# Reading a nanobody interface with an anti-sigma factor antagonist

The starting design was a 116-residue nanobody set against an anti-sigma factor antagonist from Actinomycetes.

Target sequence: MASGDGQDAGDLEVSVRWRGPAAVVTVGGEIDLVTAPELGEFVGGVLEREPGVLVVDLRAVDFLSSSGLQVLAGAHRKLDAGALRVVSTSTVTSRPFTTTGLDEWIALFPSVDQALAGVAGAGG

Starting nanobody: QLQLVESGGGLVQAGGSMRLSCAASGTADFVVMGWHRQAPGKQRELVAKINGDIPRYDDSVKGRFTISRDNTKNTVYLQMNSLKVEDTAVYYCAALVLGSPVRTYWGQGTQVTVSS

In silico complex, binder last:
């Protein structure tokens, strides 16, 4: 940020909603070196509840750095193949995945409903 | 730097078994190794992965496929049992390396064809 630099800790918004065995984590703001640790802690807490599927909705994310990708790769490591799914509708969030090949491990979807398709018990 | 070489593909009848191998050479700290497959006209999909000695599977192959690792040879195996025609695909070994930057390395692929 140029002038008017505020508290970086307020640049990340994160919440979770459970849909049966699926956790849907919604992220907003910027995921960078400063905020990625907060995202990692939040996602780690969700993973302790052992979701069958984790959906990370990045549609409200304005910037996604390598540090953010490391958080998502770490979550992928702890989950079954196909269990981590990402919602992305812009190149801001999709290009970091395609550039690194991470989209070959973590499927990208245009909506939460599509990311949850075929997940038993994910009613809603 | 990191090179992955698959072997073991071929033709098999439905209900049969096949084992794929992936030998890794070069220097990198691996995070996850896995097997992906791509059927004609479809996107490539991850079917099995291994982090250290802990295997994880896509639901479509659970109970039929087993991924394992031989640390002495830096080799990962995919044992495929009870094969179905829908398992027909090119199978790729891959390695996800958590670094700065995150990077995926690929093998050249090996064809698996399951005939009815």
């Amino acid at each position: 940020m140029a002038s008017g630099d505020g508290q970086d800790a307020g640049d990340l918004e994160v919440s979770v909603r459970w849909r049966g065995p699926a956790a849907v984590v919604t992220v907003g703001g910027e995921i960078d070196l400063v905020t990625a640790p907060e995202l990692g802690e939040f996602v780690g807490g969700v993973l302790e509840r052992e979701p069958g599927v984790l959906v990370v909705d990045l549609r409200a994310v304005d910037f996604l750095s390598s540090s953010g990708l490391q958080v998502l790769a770490g979550a992928h490591r702890k989950l079954d193949a196909g269990a981590l799914r990402v919602v992305s509708t812009s190149t801001v969030t999709s290009r970091p995945f395609t550039t690194t090949g991470l989209d070959e491990w973590i499927a990208l979807f245009p909506s939460v409903d599509q990311a949850l398709a075929g997940v038993a018990g994910a009613g809603g | 730097q990191l090179q992955l070489v698959e072997s073991g593909g071929g033709l098999v009848q439905a209900g049969g078994s096949m084992r794929l191998s992936c030998a890794a050479s070069g220097t990198a700290d691996f995070v996850v190794m896995g097997w992906h497959r791509q059927a004609p006209g479809k996107q490539r999909e991850l079917v099995a992965k291994i982090n250290g000695d802990i295997p994880r599977y896509d639901d479509s192959v659970k109970g039929r496929f087993t991924i394992s690792r031989d640390n002495t040879k830096n080799t990962v195996y995919l044992q495929m049992n009870s094969l179905k025609v829908e398992d027909t695909a090119v199978y790729y070994c891959a390695a996800l390396v958590l670094g700065s930057p995150v990077r995926t390395y690929w093998g050249q692929g090996t064809q698996v064809t399951v005939s009815s």

All structures and effects on binding described here were computed, so they are plausible estimates rather than measurements. Residues are numbered sequentially along each chain, not by an antibody scheme.

The nanobody used all three CDR loops and part of its framework. Its V32, H36, L46, A94, L96 and T104 gathered around W105, a helical residue of the target. Binder V31, V32 and N51 lay against target R77, while K49 hydrogen-bonded to target H76, and CDR3 reached across target L69, Q70 and A73. Salt bridges joined binder R44 to target E104, and binder R56 and K62 to target D80.

Each design made one edit to the incumbent, the best nanobody up to that point.

## 1. G to I at position 34

Changing G to I at position 34 made predicted binding much weaker. This CDR1 glycine had only grazed target W105, and the isoleucine design could not be placed reliably. Glycine has no side chain, so its value may have been the room it left.

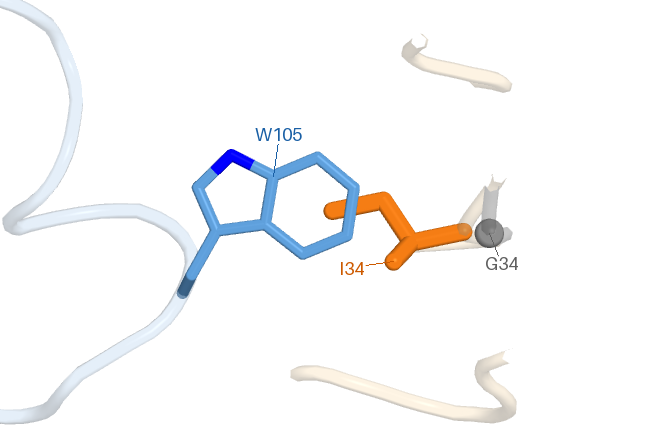
G to I at position 34, laid onto the earlier pose, with the old residue gray, the new one orange and target W105 blue. The close-ups each come from a single predicted structure, whose polar contacts are dashed; some don't hold up in repeat predictions, and the text doesn't count them.

## 2. T to Q at position 104

Predicted affinity fell sharply with T to Q at position 104. In CDR3, the threonine had hydrogen-bonded to target W105 and to the backbone of target T100 and G101. The variant's pose was uncertain, but glutamine's longer reach probably suited this close-range network poorly.

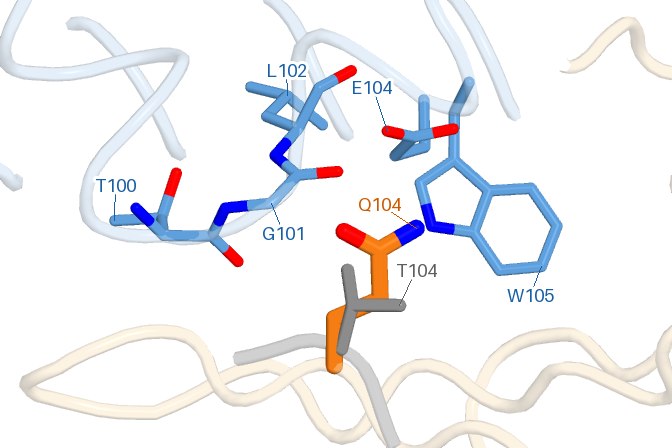
T to Q at position 104, overlaid on the earlier pose near target T100, G101 and W105.

## 3. V to W at position 32

The calculation strongly disfavored V to W at position 32. The CDR1 valine had rested against both R77 and W105 of the target. No dependable arrangement emerged with tryptophan, whose double ring may have been too large for the space beside those two long side chains.

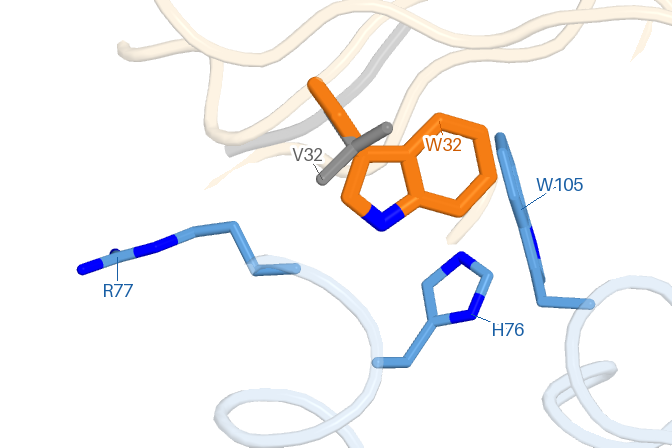
V to W at position 32, overlaid on the earlier pose with target H76, R77 and W105.

## 4. G to F at position 34

With G to F at position 34, the modelled interaction got much weaker. Glycine's faint contact with target W105 might suggest an opening for aromatic stacking, yet the variant had no well-defined pose. A light contact need not mean there is room for a ring.

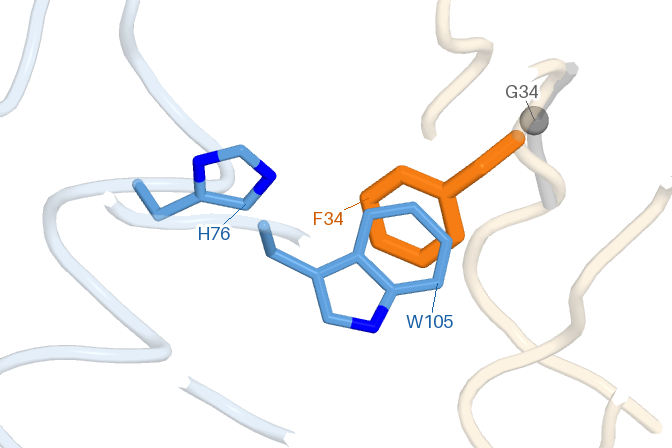
G to F at position 34, superimposed on the earlier pose beside target H76 and W105.

## 5. A to L at position 94

Predicted affinity decreased on changing A to L at position 94. The methyl group of this CDR3 alanine had sat against target W105. Leucine kept the nonpolar character but added three carbons, which suggests crowding, although its placement was too uncertain to show it.

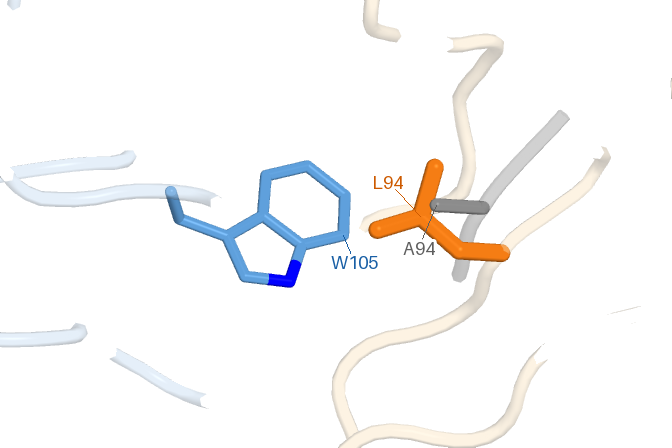
A to L at position 94, next to target W105.

## 6. A to F at position 94

A to F at position 94 lowered predicted affinity greatly. Where alanine had met target W105, phenylalanine gave no trustworthy contacts. A rigid ring faring worse than leucine was consistent with a tight limit on size.

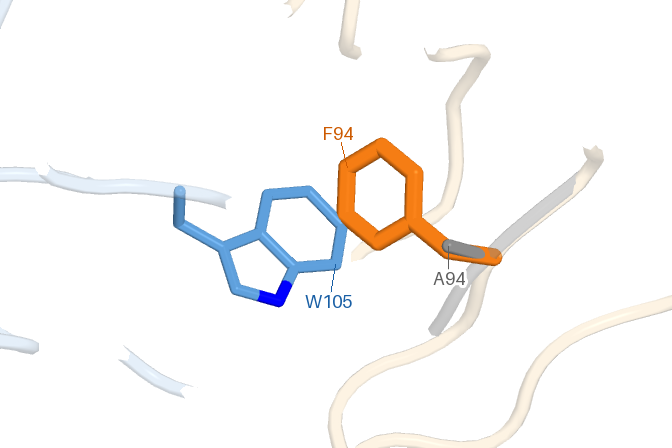
A to F at position 94, laid onto the earlier pose beside target W105.

## 7. V to S at position 102

Predicted binding was far weaker after V to S at position 102. This CDR3 valine had leaned on the target's helical L69 and Q70, and the serine design could not be positioned with confidence. A smaller, polar side chain presumably covered that surface less well.

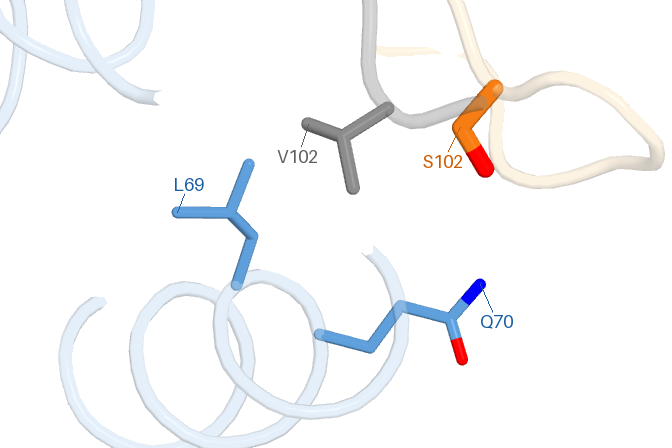
V to S at position 102, overlaid on the earlier pose with target L69 and Q70.

## 8. K to R at position 49

K to R at position 49 was disfavored by the calculation. The CDR2 lysine had lain along target H76, hydrogen-bonding to it and to the backbone of target H76 and L79. Arginine preserved the charge but left the pose in doubt; its broad, flat tip may have fitted these partners poorly.

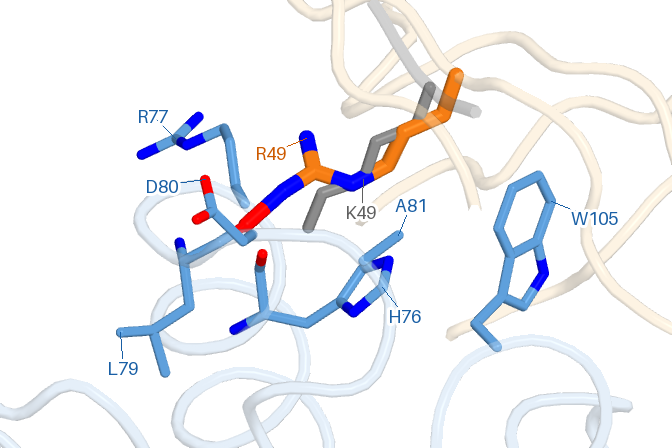
K to R at position 49, among target H76, R77, L79 and D80.

## 9. G to L at position 34

A large fall in predicted affinity followed G to L at position 34. The pose in which glycine skimmed target W105 gave way to an unreliable one. Three bulky replacements had now behaved alike, suggesting a need for either glycine's small size or its backbone freedom.

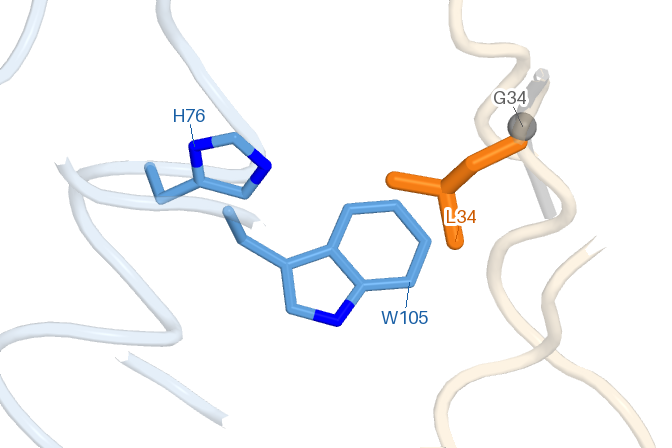
G to L at position 34, superimposed on the earlier pose near target H76 and W105.

## 10. T to L at position 104

The modelled interaction got weaker with T to L at position 104. Leucine's contacts were unresolved, but its side chain could not replace threonine's hydrogen bonds around target T100, G101 and W105. Together with glutamine, it pointed to a preference for a short side chain bearing a hydroxyl.

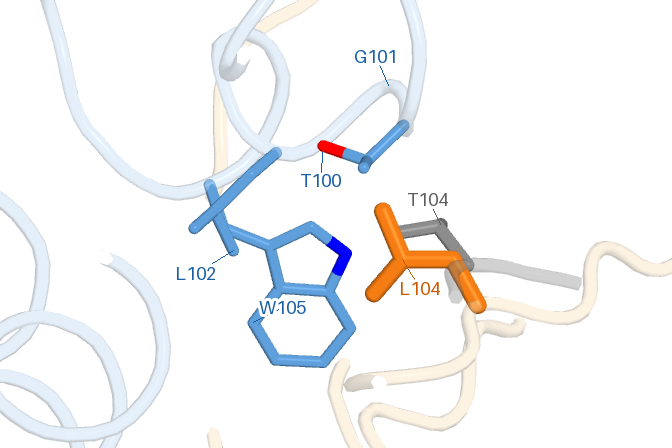
T to L at position 104, with target T100, G101, L102 and W105.

## 11. L to W at position 96

Changing L to W at position 96 decreased predicted affinity steeply. The CDR3 leucine had made hydrophobic contact with target L102 and W105. Tryptophan offered more surface but yielded no convincing pose, perhaps because its bulk held the two proteins apart.

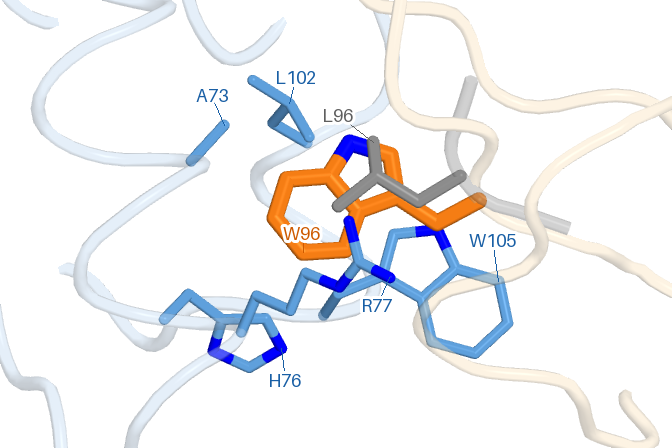
L to W at position 96, near target H76, L102 and W105.

## 12. A to M at position 95

A to M at position 95 weakened predicted binding. This CDR3 alanine had hardly reached target W105, and the variant's placement was uncertain, so the contacts did not explain the result. Methionine might have disturbed the nanobody's own packing.

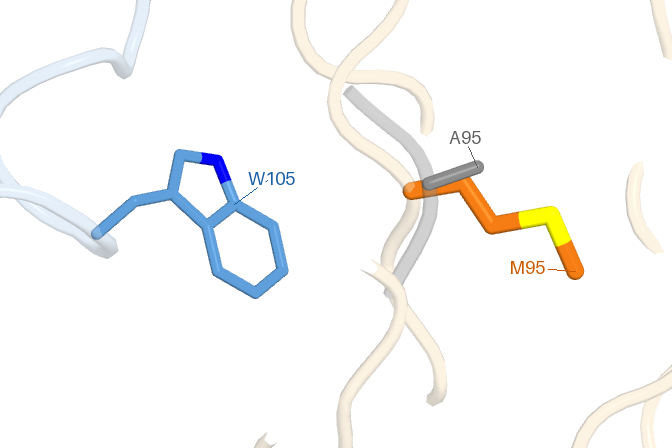
A to M at position 95, shown with target W105.

## 13. A to N at position 94

The calculation heavily disfavored A to N at position 94, and the starting design remained the incumbent. Alanine's contact with target W105 had no reliable counterpart in the variant. Like leucine and phenylalanine, asparagine was probably too large, and burying its polar amide may have added a further cost.

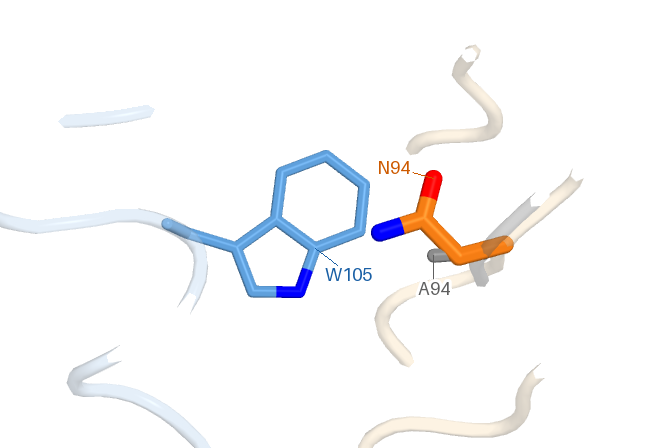
A to N at position 94, alongside target W105.

## 14. N to D at position 51

Predicted affinity rose sharply with N to D at position 51, and this design became the incumbent. The CDR2 asparagine had simply rested against target R77, whereas aspartate formed a salt bridge with it. Adding a complementary charge with almost no change in shape was the likely benefit. Elsewhere, binder R56 gained a hydrogen bond to the backbone of target R77 and contact with K78, while binder V102 lost its contacts with target L69 and Q70.

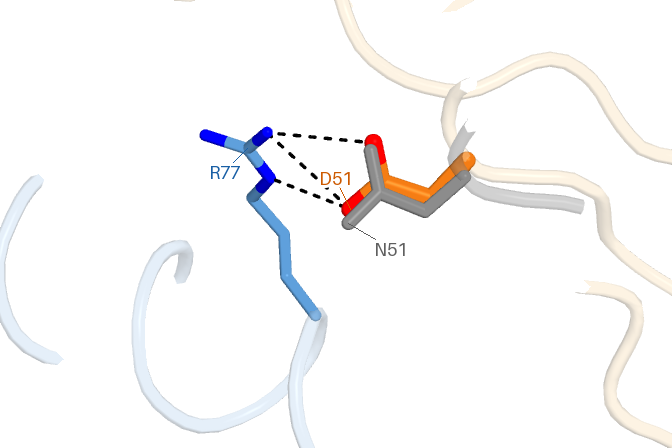
N to D at position 51, beside target R77.

## 15. F to D at position 30

F to D at position 30 made predicted binding stronger, giving a new incumbent with both D30 and D51. The CDR1 phenylalanine had made no consistent contact with the target, but aspartate added another salt bridge to target R77. Arginine's charged end can engage more than one carboxylate, which plausibly explained the gain.

Binder L98 also came against target R77, while binder S100 hydrogen-bonded to target Q70 and V102 regained contact with it. In exchange, binder V31, V32 and V102 lost touch with target R77, W105 and T100, respectively.

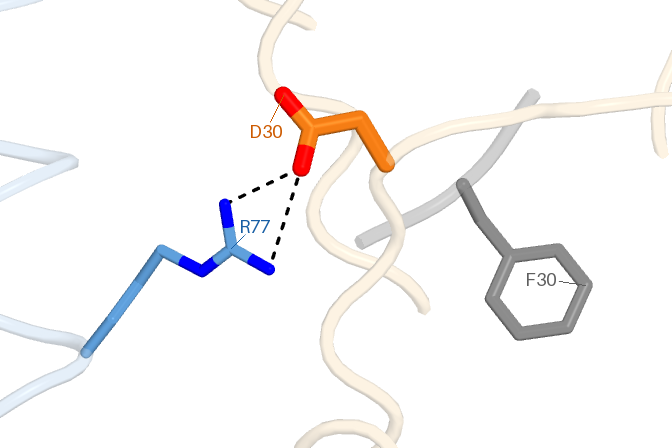
F to D at position 30 near target R77, with the old binder laid onto the new pose.

## 16. K to Q at position 49

Predicted affinity was about the same after K to Q at position 49, so the incumbent kept lysine. Glutamine still touched and hydrogen-bonded to target H76, but lacked the bonds to the backbone of H76 and L79. The bond from binder S100 to target Q70 also disappeared. Since neutral glutamine was tolerated and charged arginine was not, fit seemed to matter more here than charge.

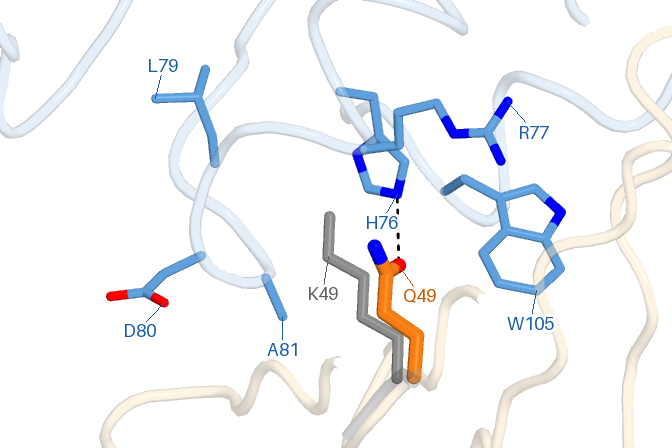
K to Q at position 49, among target H76, R77, L79 and D80.

## 17. Y to F at position 57

Y to F at position 57 left the modelled interaction essentially unchanged and was not carried forward. The CDR2 tyrosine had brushed target D80 and A81, and phenylalanine showed a backbone-to-backbone hydrogen bond with A81. Either residue could supply such a bond, and the tyrosine hydroxyl appeared to contribute little.

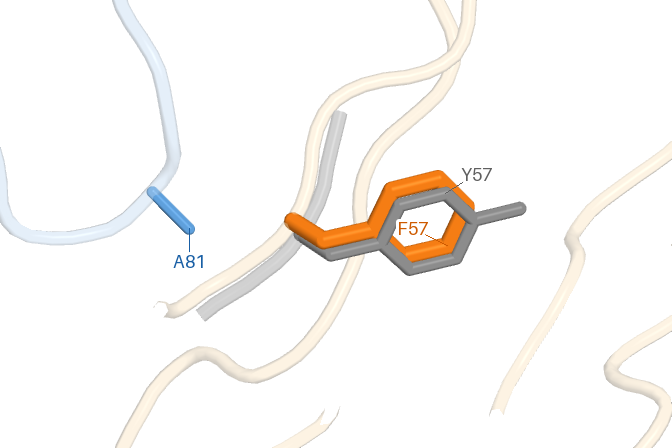
Y to F at position 57, next to target A81.

## 18. V to I at position 102

With V to I at position 102, predicted affinity increased, and the edit joined both aspartates in the incumbent. Isoleucine kept valine's contacts with target L69 and Q70 and also reached target T100, although binder S100 lost its hydrogen bond to Q70. Read alongside serine, this suggested that the site rewarded nonpolar coverage and had room for another carbon.

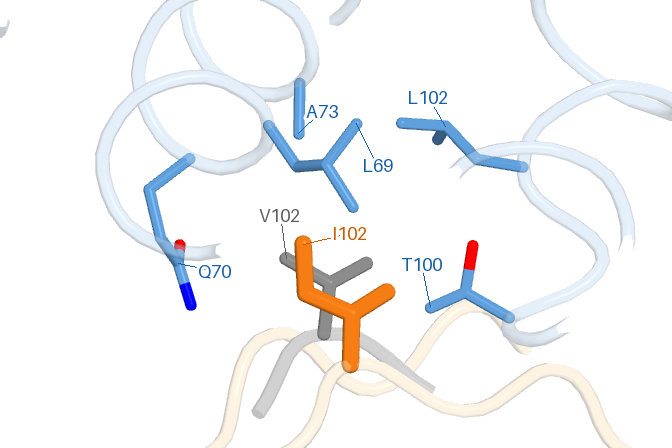
V to I at position 102, with target L69, Q70 and T100.

## 19. L to F at position 96

Predicted binding was weaker with L to F at position 96, and the incumbent retained leucine. Phenylalanine preserved the contacts with target L102 and W105 and added target H76, while binder I102 gained contact with target L102. These additions did not explain the decline. As with tryptophan, an aromatic ring may have strained a space that suited leucine.

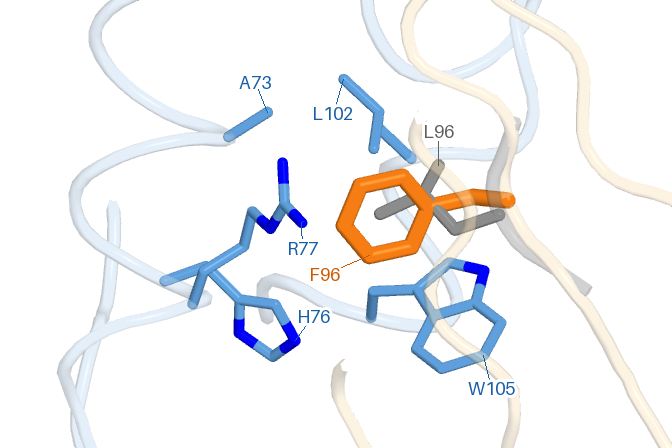
L to F at position 96, near target H76, L102 and W105.

## What the target wants from a binder

The best design overall was design 18, which combined F to D at position 30, N to D at position 51 and V to I at position 102. Its predicted binding was much stronger than that of the start, and its interface was modelled with confidence.

Final nanobody: QLQLVESGGGLVQAGGSMRLSCAASGTADDVVMGWHRQAPGKQRELVAKIDGDIPRYDDSVKGRFTISRDNTKNTVYLQMNSLKVEDTAVYYCAALVLGSPIRTYWGQGTQVTVSS

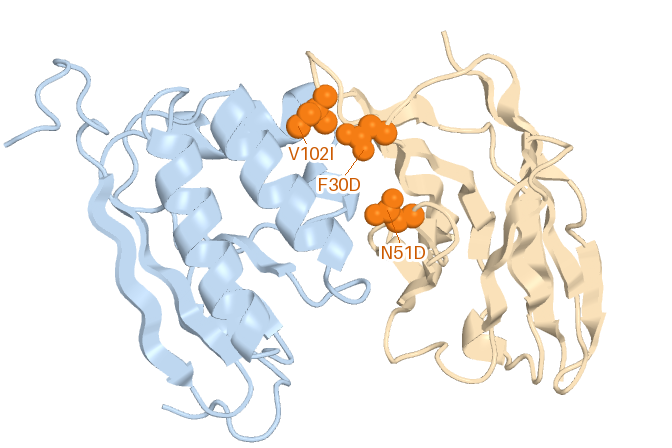
The whole final complex, with the target pale blue, the binder pale orange and the side chains that differ from the start as orange spheres.

The predictions favored negative charge around target R77, supplied by aspartates at binder positions 30 and 51. Against target L69, Q70 and T100, they favored a branched hydrophobic residue at binder position 102, with isoleucine ahead of valine and serine far behind.

Around target W105, they favored keeping the binder compact: glycine at 34, alanine at 94 and 95, leucine at 96 and a hydrogen-bonding threonine at 104. Binder position 49 accepted lysine or glutamine beside target H76, and position 57 accepted tyrosine or phenylalanine. The framework salt bridges from binder R44 to target E104 and from binder K62 to target D80 persisted, although no edit tested them.

The changes to avoid, according to the predictions, were larger side chains around target W105, arginine at binder position 49 and a small polar residue at binder position 102.